Antibody Fv changes against an Actinomycetota DNA-binding response regulator

Target, the DNA-binding response regulator: MTRVVAFVPDLMDRSRLMGTPGLELADRLEDLQAAATGAQLVLIDLSRPGALEVVPSLAPTPVIGFASHVDRDLLAAARRAGCARAVPRSTVLARRDGLERLLDDQSEDGPA

Starting Fv, numbered sequentially along each chain: VH: QVQLVQSGAEVKKPGASVKVSCKASGYIGDNFFPHWVRQAPGQGLEWIGEFIPKYDLKNYNEKFKSKATMTVDTSTNTAYMELSSLRSEDTAVYYCASRRNPDSDNLEVYWGQGTLVTVSS VL: DIQMTQSPSSLSASVGDRVTITCSASSSARLDYWYQQKPGKAPKLLIYDASKLQSGVPSRFSGSGSGTDYTFTISSLQPEDIATYYCQQFYNKTFTFGQGTKVEIK

In silico complex, binder last:
Amino acid sequence: MTRVVAFVPDLMDRSRLMGTPGLELADRLEDLQAAATGAQLVLIDLSRPGALEVVPSLAPTPVIGFASHVDRDLLAAARRAGCARAVPRSTVLARRDGLERLLDDQSEDGPA
Amino acid sequence: QVQLVQSGAEVKKPGASVKVSCKASGYIGDNFFPHWVRQAPGQGLEWIGEFIPKYDLKNYNEKFKSKATMTVDTSTNTAYMELSSLRSEDTAVYYCASRRNPDSDNLEVYWGQGTLVTVSS
Amino acid sequence: DIQMTQSPSSLSASVGDRVTITCSASSSARLDYWYQQKPGKAPKLLIYDASKLQSGVPSRFSGSGSGTDYTFTISSLQPEDIATYYCQQFYNKTFTFGQGTKVEIK
Repeated sequence: MTRVVAFVPDLMDRSRLMGTPGLELADRLEDLQAAATGAQLVLIDLSRPGALEVVPSLAPTPVIGFASHVDRDLLAAARRAGCARAVPRSTVLARRDGLERLLDDQSEDGPA
Repeated sequence: QVQLVQSGAEVKKPGASVKVSCKASGYIGDNFFPHWVRQAPGQGLEWIGEFIPKYDLKNYNEKFKSKATMTVDTSTNTAYMELSSLRSEDTAVYYCASRRNPDSDNLEVYWGQGTLVTVSS
Repeated sequence: DIQMTQSPSSLSASVGDRVTITCSASSSARLDYWYQQKPGKAPKLLIYDASKLQSGVPSRFSGSGSGTDYTFTISSLQPEDIATYYCQQFYNKTFTFGQGTKVEIK
């Protein structure tokens, strides 16, 4: 089972992600680096204060960041901070078969 | 219309420091995402770094990490770059730019006019 | 670190000629941007995301490429296209410019 560690403090977003295979939620951003040790993927809500700043410390674990689809600057900055993917919130919340499949996407995204 | 206006030319002696400013004017809000680029006389462009104060993101080109210090005053939308321990090879035009993605089909890039820093004895 | 090679370093062509500039990287970094710089001026973005034309840029400019190799093309060179052209890509937190290609008219 793919282990995914996620920082998603929004209660509605958390509720929609529950049941995702291998998902483990971190309650605090400062806990994320330690929790990510041994994980195959980290998922992070980039809209939260300090979230982007933590991303470099999560290497080499792949990171998928998400934010509002209209915040293109934040999504671009996340790629520059080291995210493997930086996607709209809806892309993450629509997953039913496992979050790690976002890493398999070969489609063009907008790098910074 | 956004304009980036840089401070005037500087002449410095080796070993000195210089602080170049770059002020964004016009409506930019909190979307000032400065980059710094230099060009020595007759040479190509070199990227120095970026600072996005909104997201507290700083990335430096490793070549410049001990030479350059970038800051931004968000109350005035003014970026600063301080160059320390100047040497003659630091003589160049220093550009600021602001670079952002307002939507999926557009990349906005604004450039300052450049600041010549001359380092000579 | 990536190694980028932009070719040629200079070229001279006639008005109306097709001009092609290449940019190659040592690793699979995406080459996202092409800039034009005229003497005494700041650079101007022409192409982003390898192939997307910036607003207000004439359609004679184009970009393409995949993997480690990217090209920039001027389909019909005009007198106002005399400039130095730079590729730029992002890899591992660093933007890197190619060394530039000086384009002149015969």

Every structure and binding outcome here is a computed prediction, and nothing has been measured.

1. Q: Heavy-chain Asn101, in CDR-H3, lies against target Arg72 and hydrogen-bonds through its backbone to target Asp73. Should Asn101→Glu be avoided?

A: Yes, predicted binding drops, so the starting design remains the parent sequence. Glu101 instead touches target Ala76 and forms a salt bridge with target Arg80. New contacts from heavy-chain Ile52 and light-chain Lys93 apparently cannot make up for its lost hold on Arg72 and Asp73.

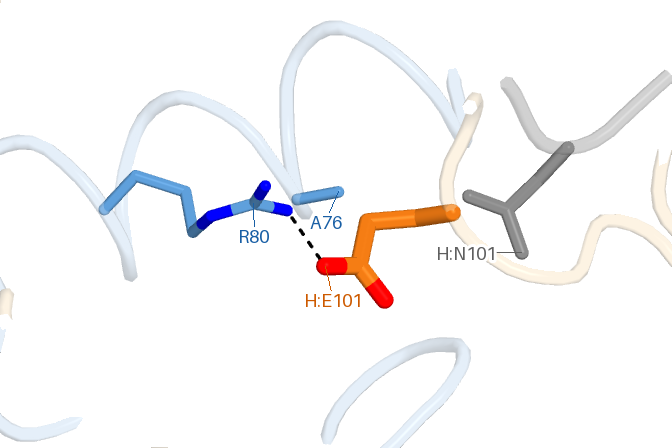
Heavy-chain Asn101→Glu beside target Ala76 and Arg80 (blue), with the parent laid onto the new pose, the old side chain gray and the new one orange. The close-ups each come from a single predicted structure, whose polar contacts are dashed; only those that persist from model to model count as bonds in the text.

2. Q: Heavy-chain Arg100, in CDR-H3, forms a salt bridge with target Asp73. Claim: the Arg100→Val mutant and the parent sequence are predicted to bind about equally. True or false?

A: False; the mutant is predicted to bind far worse, and no reliable complex emerges. A short, neutral valine cannot pair with the aspartate's negative charge, which probably explains the loss.

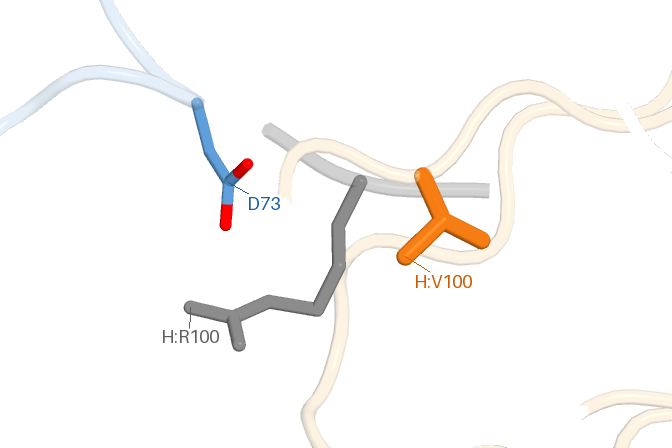
Heavy-chain Arg100→Val beside target Asp73.

3. Q: Heavy-chain Arg99, in CDR-H3, hydrogen-bonds to the backbone of target Ala112. Would the Fv bind better or worse after Arg99→Glu?

A: Much worse, by prediction, and its placement becomes uncertain. Ala112 ends the target chain shown, so glutamate may both lose the hydrogen bond and repel a terminal carboxylate.

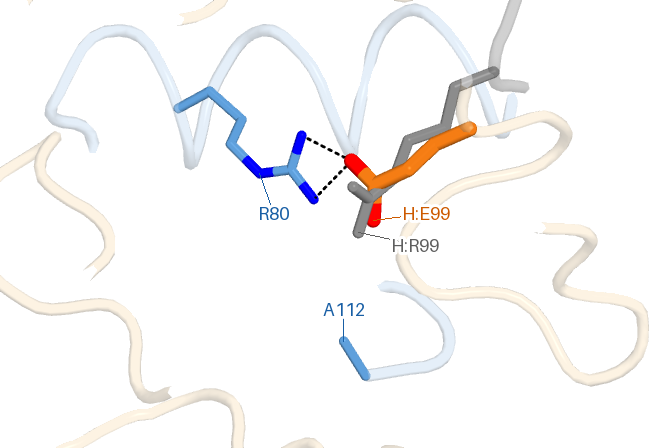
Heavy-chain Arg99→Glu with target Arg80 and Ala112.

4. Q: Heavy-chain Ile52, in CDR-H2, only grazes target Ala77 and Arg80. What happens to binding if we go with Ile52→Ala?

A: Modelled binding gets far weaker, with no dependable pose. Despite the light contact, isoleucine's bulk may fill space beside the target helix or support its own loop.

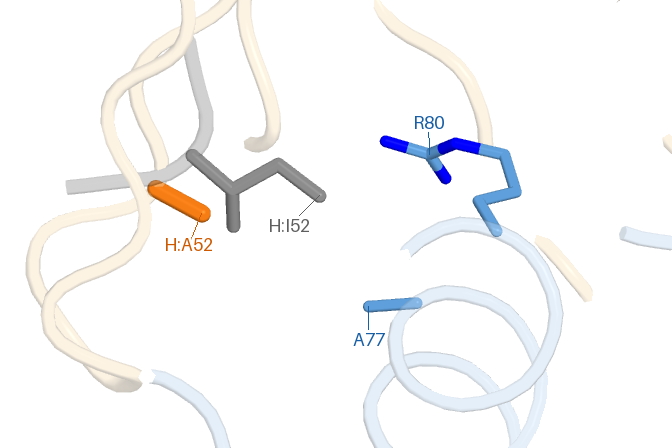
Heavy-chain Ile52→Ala with target Ala77 and Arg80.

5. Q: Should heavy-chain Arg100→Trp, which replaces the salt-bridge partner of target Asp73, be avoided?

A: Yes, predicted binding drops sharply, leaving no trustworthy contacts to inspect. Large tryptophan fares like small valine, suggesting that this position needs arginine's charge more than its size.

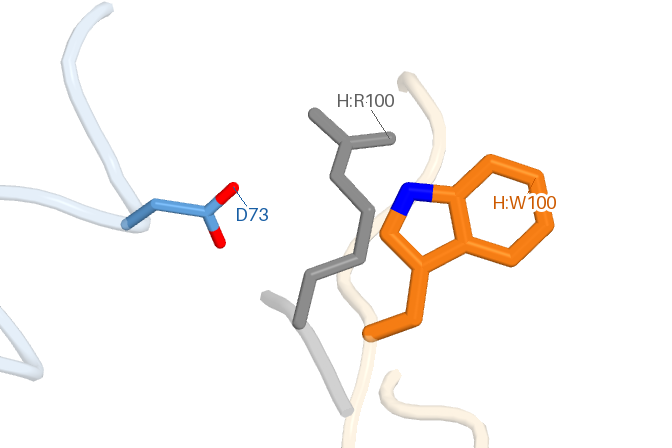
Heavy-chain Arg100→Trp beside target Asp73.

6. Q: Light-chain Phe95, in CDR-L3, rests against target Arg80. Claim: the Phe95→Tyr mutant and the parent sequence are expected to bind about equally. True or false?

A: False; computed binding is far worse, and the complex is poorly defined. Tyrosine adds only a hydroxyl, so this spot may lack room or a partner for a polar group.

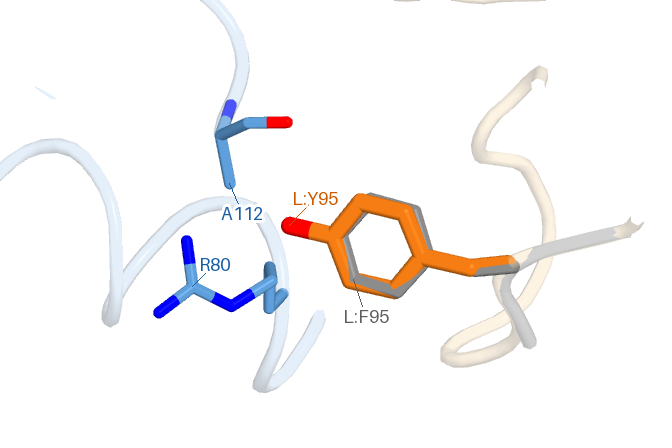
Light-chain Phe95→Tyr, laid onto the parent's pose, with target Arg80 and Ala112.

7. Q: Would the Fv bind better or worse after heavy-chain Ile52→Thr, where isoleucine brushes target Ala77 and Arg80?

A: Far worse, the prediction suggests, with no convincing arrangement of the partners. Threonine keeps the branching but is smaller and polar. Together with alanine, it points to a need for nonpolar bulk.

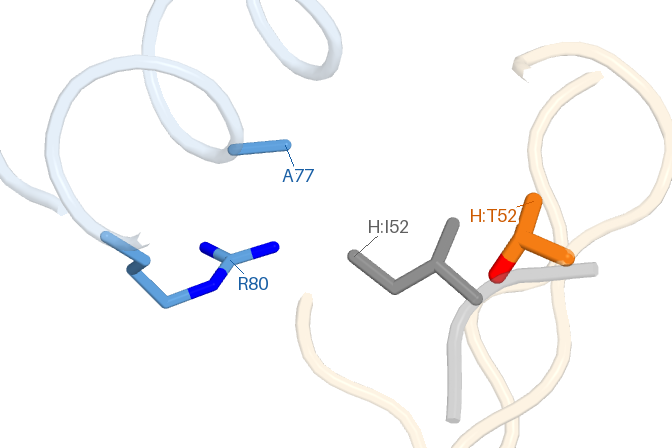
Heavy-chain Ile52→Thr with target Ala77 and Arg80.

8. Q: Heavy-chain Tyr55, in CDR-H2, sits against target Leu52, Asp73, Leu74 and Ala77 and hydrogen-bonds to the Leu74 backbone. What happens to binding with Tyr55→His?

A: It is predicted to weaken greatly, and no firm pose remains. The smaller, more polar ring probably covers this largely hydrophobic patch poorly.

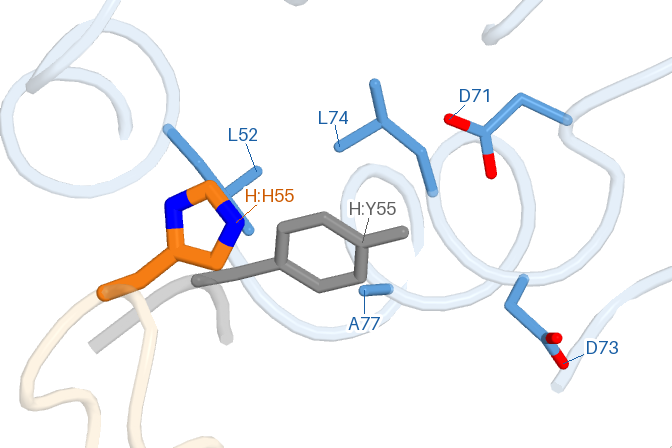
Heavy-chain Tyr55→His, laid onto the parent's pose, with target Leu52, Asp73, Leu74 and Ala77.

9. Q: Should heavy-chain Tyr55→Lys, at the same patch around target Leu74, be avoided?

A: Yes, expected binding falls steeply, and the Fv cannot be placed reliably. Lysine has length but puts a charge among leucines. As with histidine, losing tyrosine's broad ring is a likely cause.

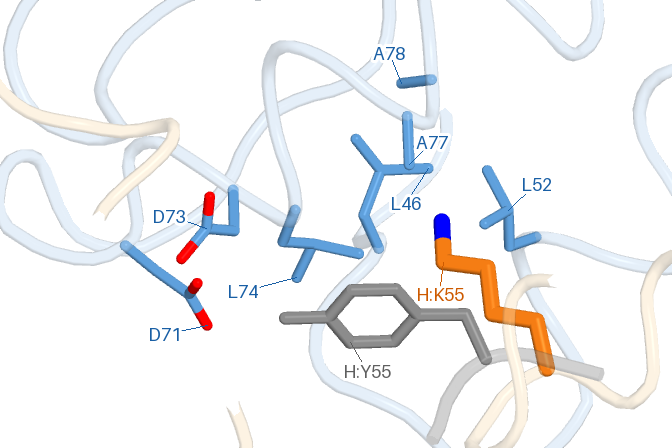
Heavy-chain Tyr55→Lys, laid onto the parent's pose, with target Leu52, Asp73, Leu74 and Ala77.

10. Q: Light-chain Lys93, in CDR-L3, lightly touches target Pro56, Arg80 and Ala81. Claim: Lys93→Gly leaves predicted binding about equal to that of the parent sequence. True or false?

A: False; the mutant is predicted to bind much worse, without a settled pose. Such faint contacts do not explain this, though glycine may make the loop too flexible.

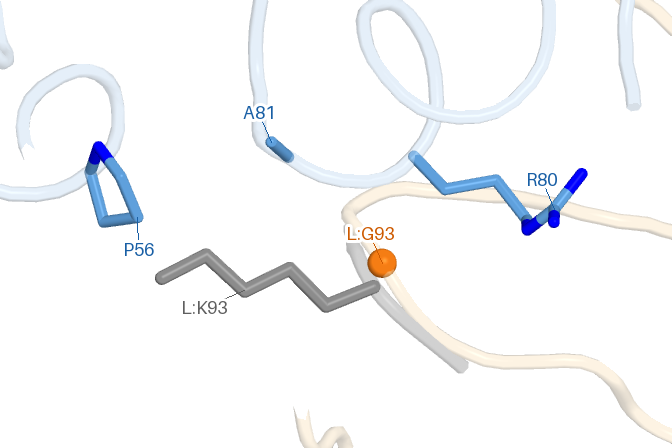
Light-chain Lys93→Gly, laid onto the parent's pose, with target Pro56, Arg80 and Ala81.

11. Q: Heavy-chain Asp103, in CDR-H3, just reaches target Arg72. Would the Fv bind better or worse after Asp103→Pro?

A: Better, by prediction, and this mutant becomes the parent sequence. Proline only skims target Val70 and Arg72, but the backbones of heavy-chain Pro102 and Ser104 gain hydrogen bonds to Arg72. Heavy-chain Tyr55 loses its bond to target Leu74. Proline's rigidity may hold the loop in a shape that suits the arginine.

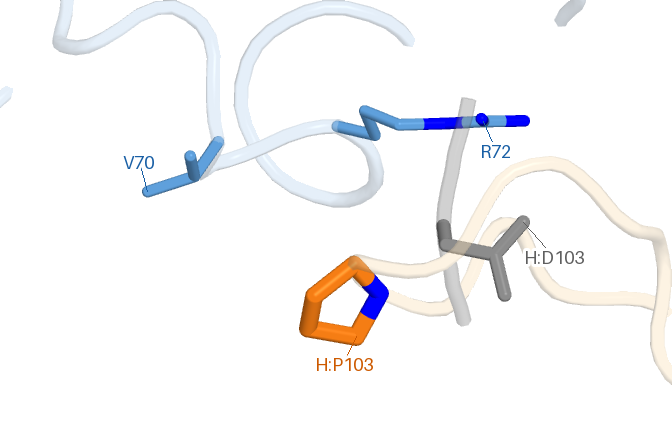
Heavy-chain Asp103→Pro with target Val70 and Arg72, the parent laid onto the new pose.

12. Q: Heavy-chain Pro103 now borders target Val70 and Arg72. What happens to binding if we go with Pro103→Leu?

A: Computed binding gets much weaker, and the pose becomes doubtful. Leucine is also nonpolar but lacks the ring that restrains the backbone, so proline's benefit probably comes from loop shape.

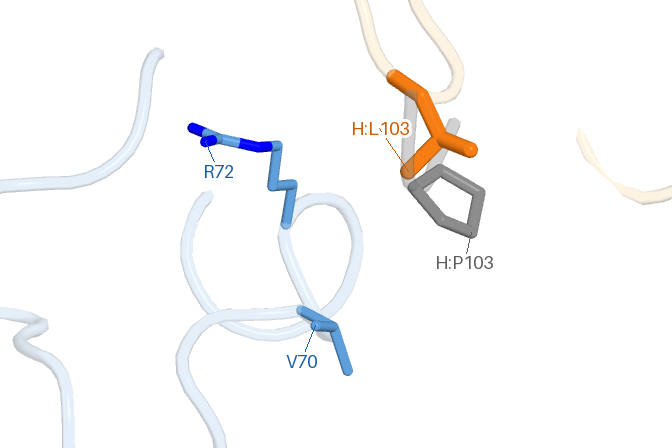
Heavy-chain Pro103→Leu with target Val70 and Arg72.

13. Q: Heavy-chain Asn106, in CDR-H3, makes slight contact with target Arg72. Should Asn106→Arg be avoided?

A: Not necessarily; it is predicted to be neutral, though it is not kept. The new side chain is equally marginal to Arg72, which may explain the tolerance. Heavy-chain Asp56 loses contact with target Glu53 at no evident cost.

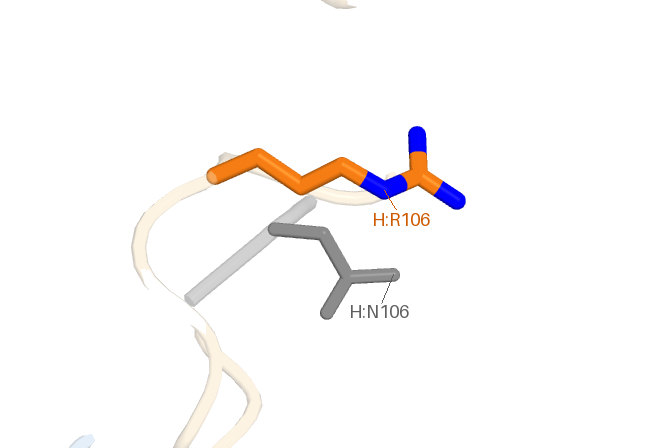
Heavy-chain Asn106→Arg, with no target residue close enough to draw.

14. Q: Heavy-chain Phe32, in CDR-H1, has no consistent target contact. Claim: the Phe32→Tyr mutant and the parent sequence are predicted to bind about equally. True or false?

A: False; modelled binding improves, and the change joins the parent sequence. Tyr32 makes no consistent contact either, so the effect seems indirect, perhaps a shift in the loops. Heavy-chain Asn31 replaces Phe33 against target Asp73, and heavy-chain Ile52 settles onto target Ala77 and Arg80. Heavy-chain Asp56 and Leu57 release target Glu53 and Ala77, respectively.

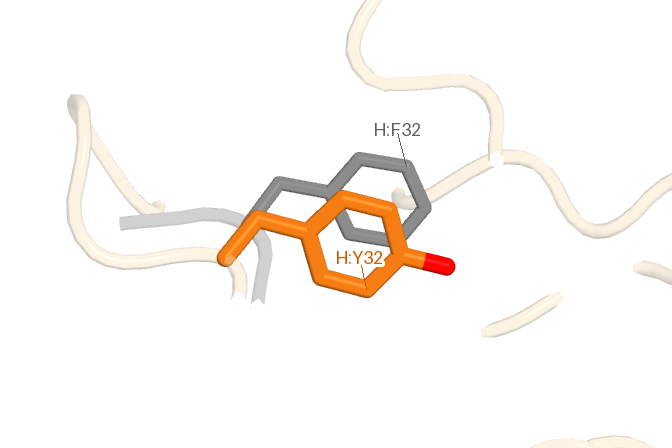
Heavy-chain Phe32→Tyr, with no target residue close enough to draw.

15. Q: Heavy-chain Asn101 now touches target Arg72, Asp73 and Pro111, with its backbone hydrogen-bonded to Asp73. Would the Fv bind better or worse after Asn101→His?

A: Better, according to the prediction, and the change is carried forward. Histidine gives up Pro111 and the bond to Asp73's backbone, but its own backbone still bonds to that aspartate. It also reaches target Ala76 and Ala112, hydrogen-bonding to the latter's backbone. Unlike glutamate, it adds contacts while staying on Arg72 and Asp73, which probably accounts for the gain.

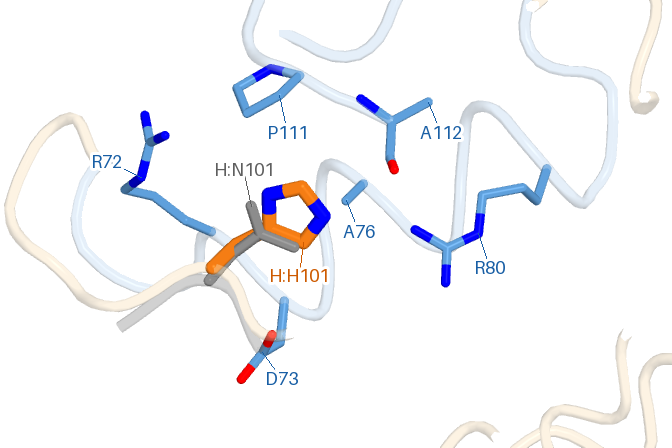
Heavy-chain Asn101→His with target Arg72, Asp73, Ala76, Pro111 and Ala112.

16. Q: Light-chain Asp49, in CDR-L2, makes no lasting contact with the target. What happens to binding with Asp49→Glu?

A: Very little; predicted binding is roughly unchanged, and the parent sequence stays. The longer side chain forms a salt bridge with target Arg72, and heavy-chain His101 bonds to the backbone of target Asp73. Other shifts may offset this: light-chain Arg30 nears the similarly charged target Arg79, while heavy-chain Ile52 and His101 lose packing against target Arg80 and Ala112, respectively.

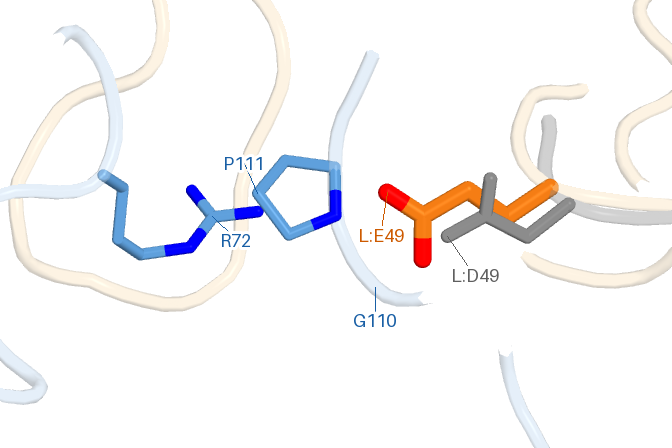
Light-chain Asp49→Glu with target Arg72, Gly110 and Pro111.

17. Q: Light-chain Arg30, in CDR-L1, hydrogen-bonds to the backbone of target Gln106. Should Arg30→Ser be avoided?

A: Not necessarily; expected binding is similar, and the change is not adopted. Serine bonds to target Arg79 instead, and light-chain Leu31 meets target Pro111. This looks like an even trade.

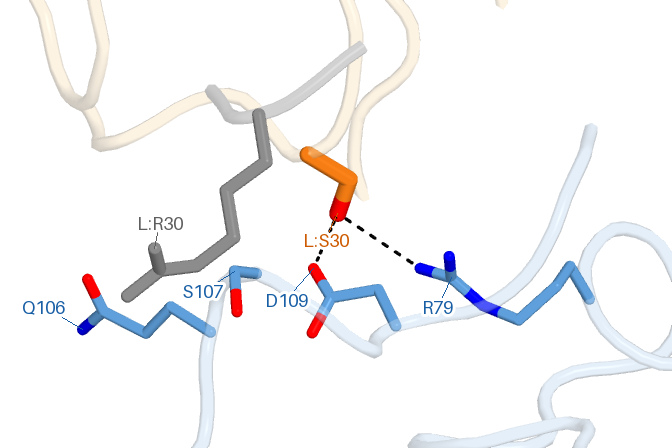
Light-chain Arg30→Ser with target Arg79, Gln106, Ser107 and Asp109.

The best design carries heavy-chain Phe32→Tyr/Asn101→His/Asp103→Pro. It is predicted to bind far better than the start, with a confidently modelled interface.

Final Fv: VH: QVQLVQSGAEVKKPGASVKVSCKASGYIGDNYFPHWVRQAPGQGLEWIGEFIPKYDLKNYNEKFKSKATMTVDTSTNTAYMELSSLRSEDTAVYYCASRRHPPSDNLEVYWGQGTLVTVSS VL: DIQMTQSPSSLSASVGDRVTITCSASSSARLDYWYQQKPGKAPKLLIYDASKLQSGVPSRFSGSGSGTDYTFTISSLQPEDIATYYCQQFYNKTFTFGQGTKVEIK

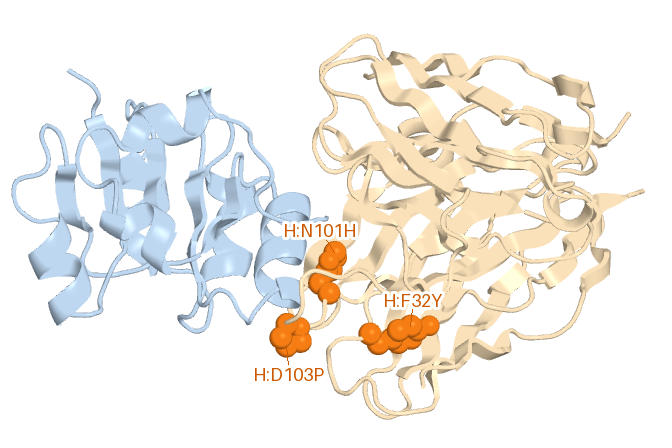
The final complex, with the target pale blue, the Fv pale orange and the changed side chains as orange spheres.

The predictions favor a binder that grips the target helix from Arg72 to Ala81 and also holds the chain end at Ala112. In the heavy chain, they favor positively charged Arg100 opposite target Asp73, Arg99 and His101 hydrogen-bonding to target Ala112, and rigid Pro103 in a loop whose backbone engages target Arg72. Heavy-chain Tyr55 supplies a broad ring for the target's leucine patch, Ile52 supplies nonpolar bulk, and Tyr32 seems to help indirectly. Target Arg80 is met by light-chain Phe95 and Lys93, along with heavy-chain Glu50 and light-chain Phe90, two positions left untested.

The predictions argue against replacing heavy-chain Arg99 or Arg100, shrinking Ile52, exchanging Tyr55 for histidine or lysine, and placing glutamate at 101 or leucine at 103. In the light chain, they disfavor tyrosine at 95 and glycine at 93. Heavy-chain 106 and light-chain 30 and 49 tolerate the changes tried, and a new salt bridge alone does not ensure better predicted binding.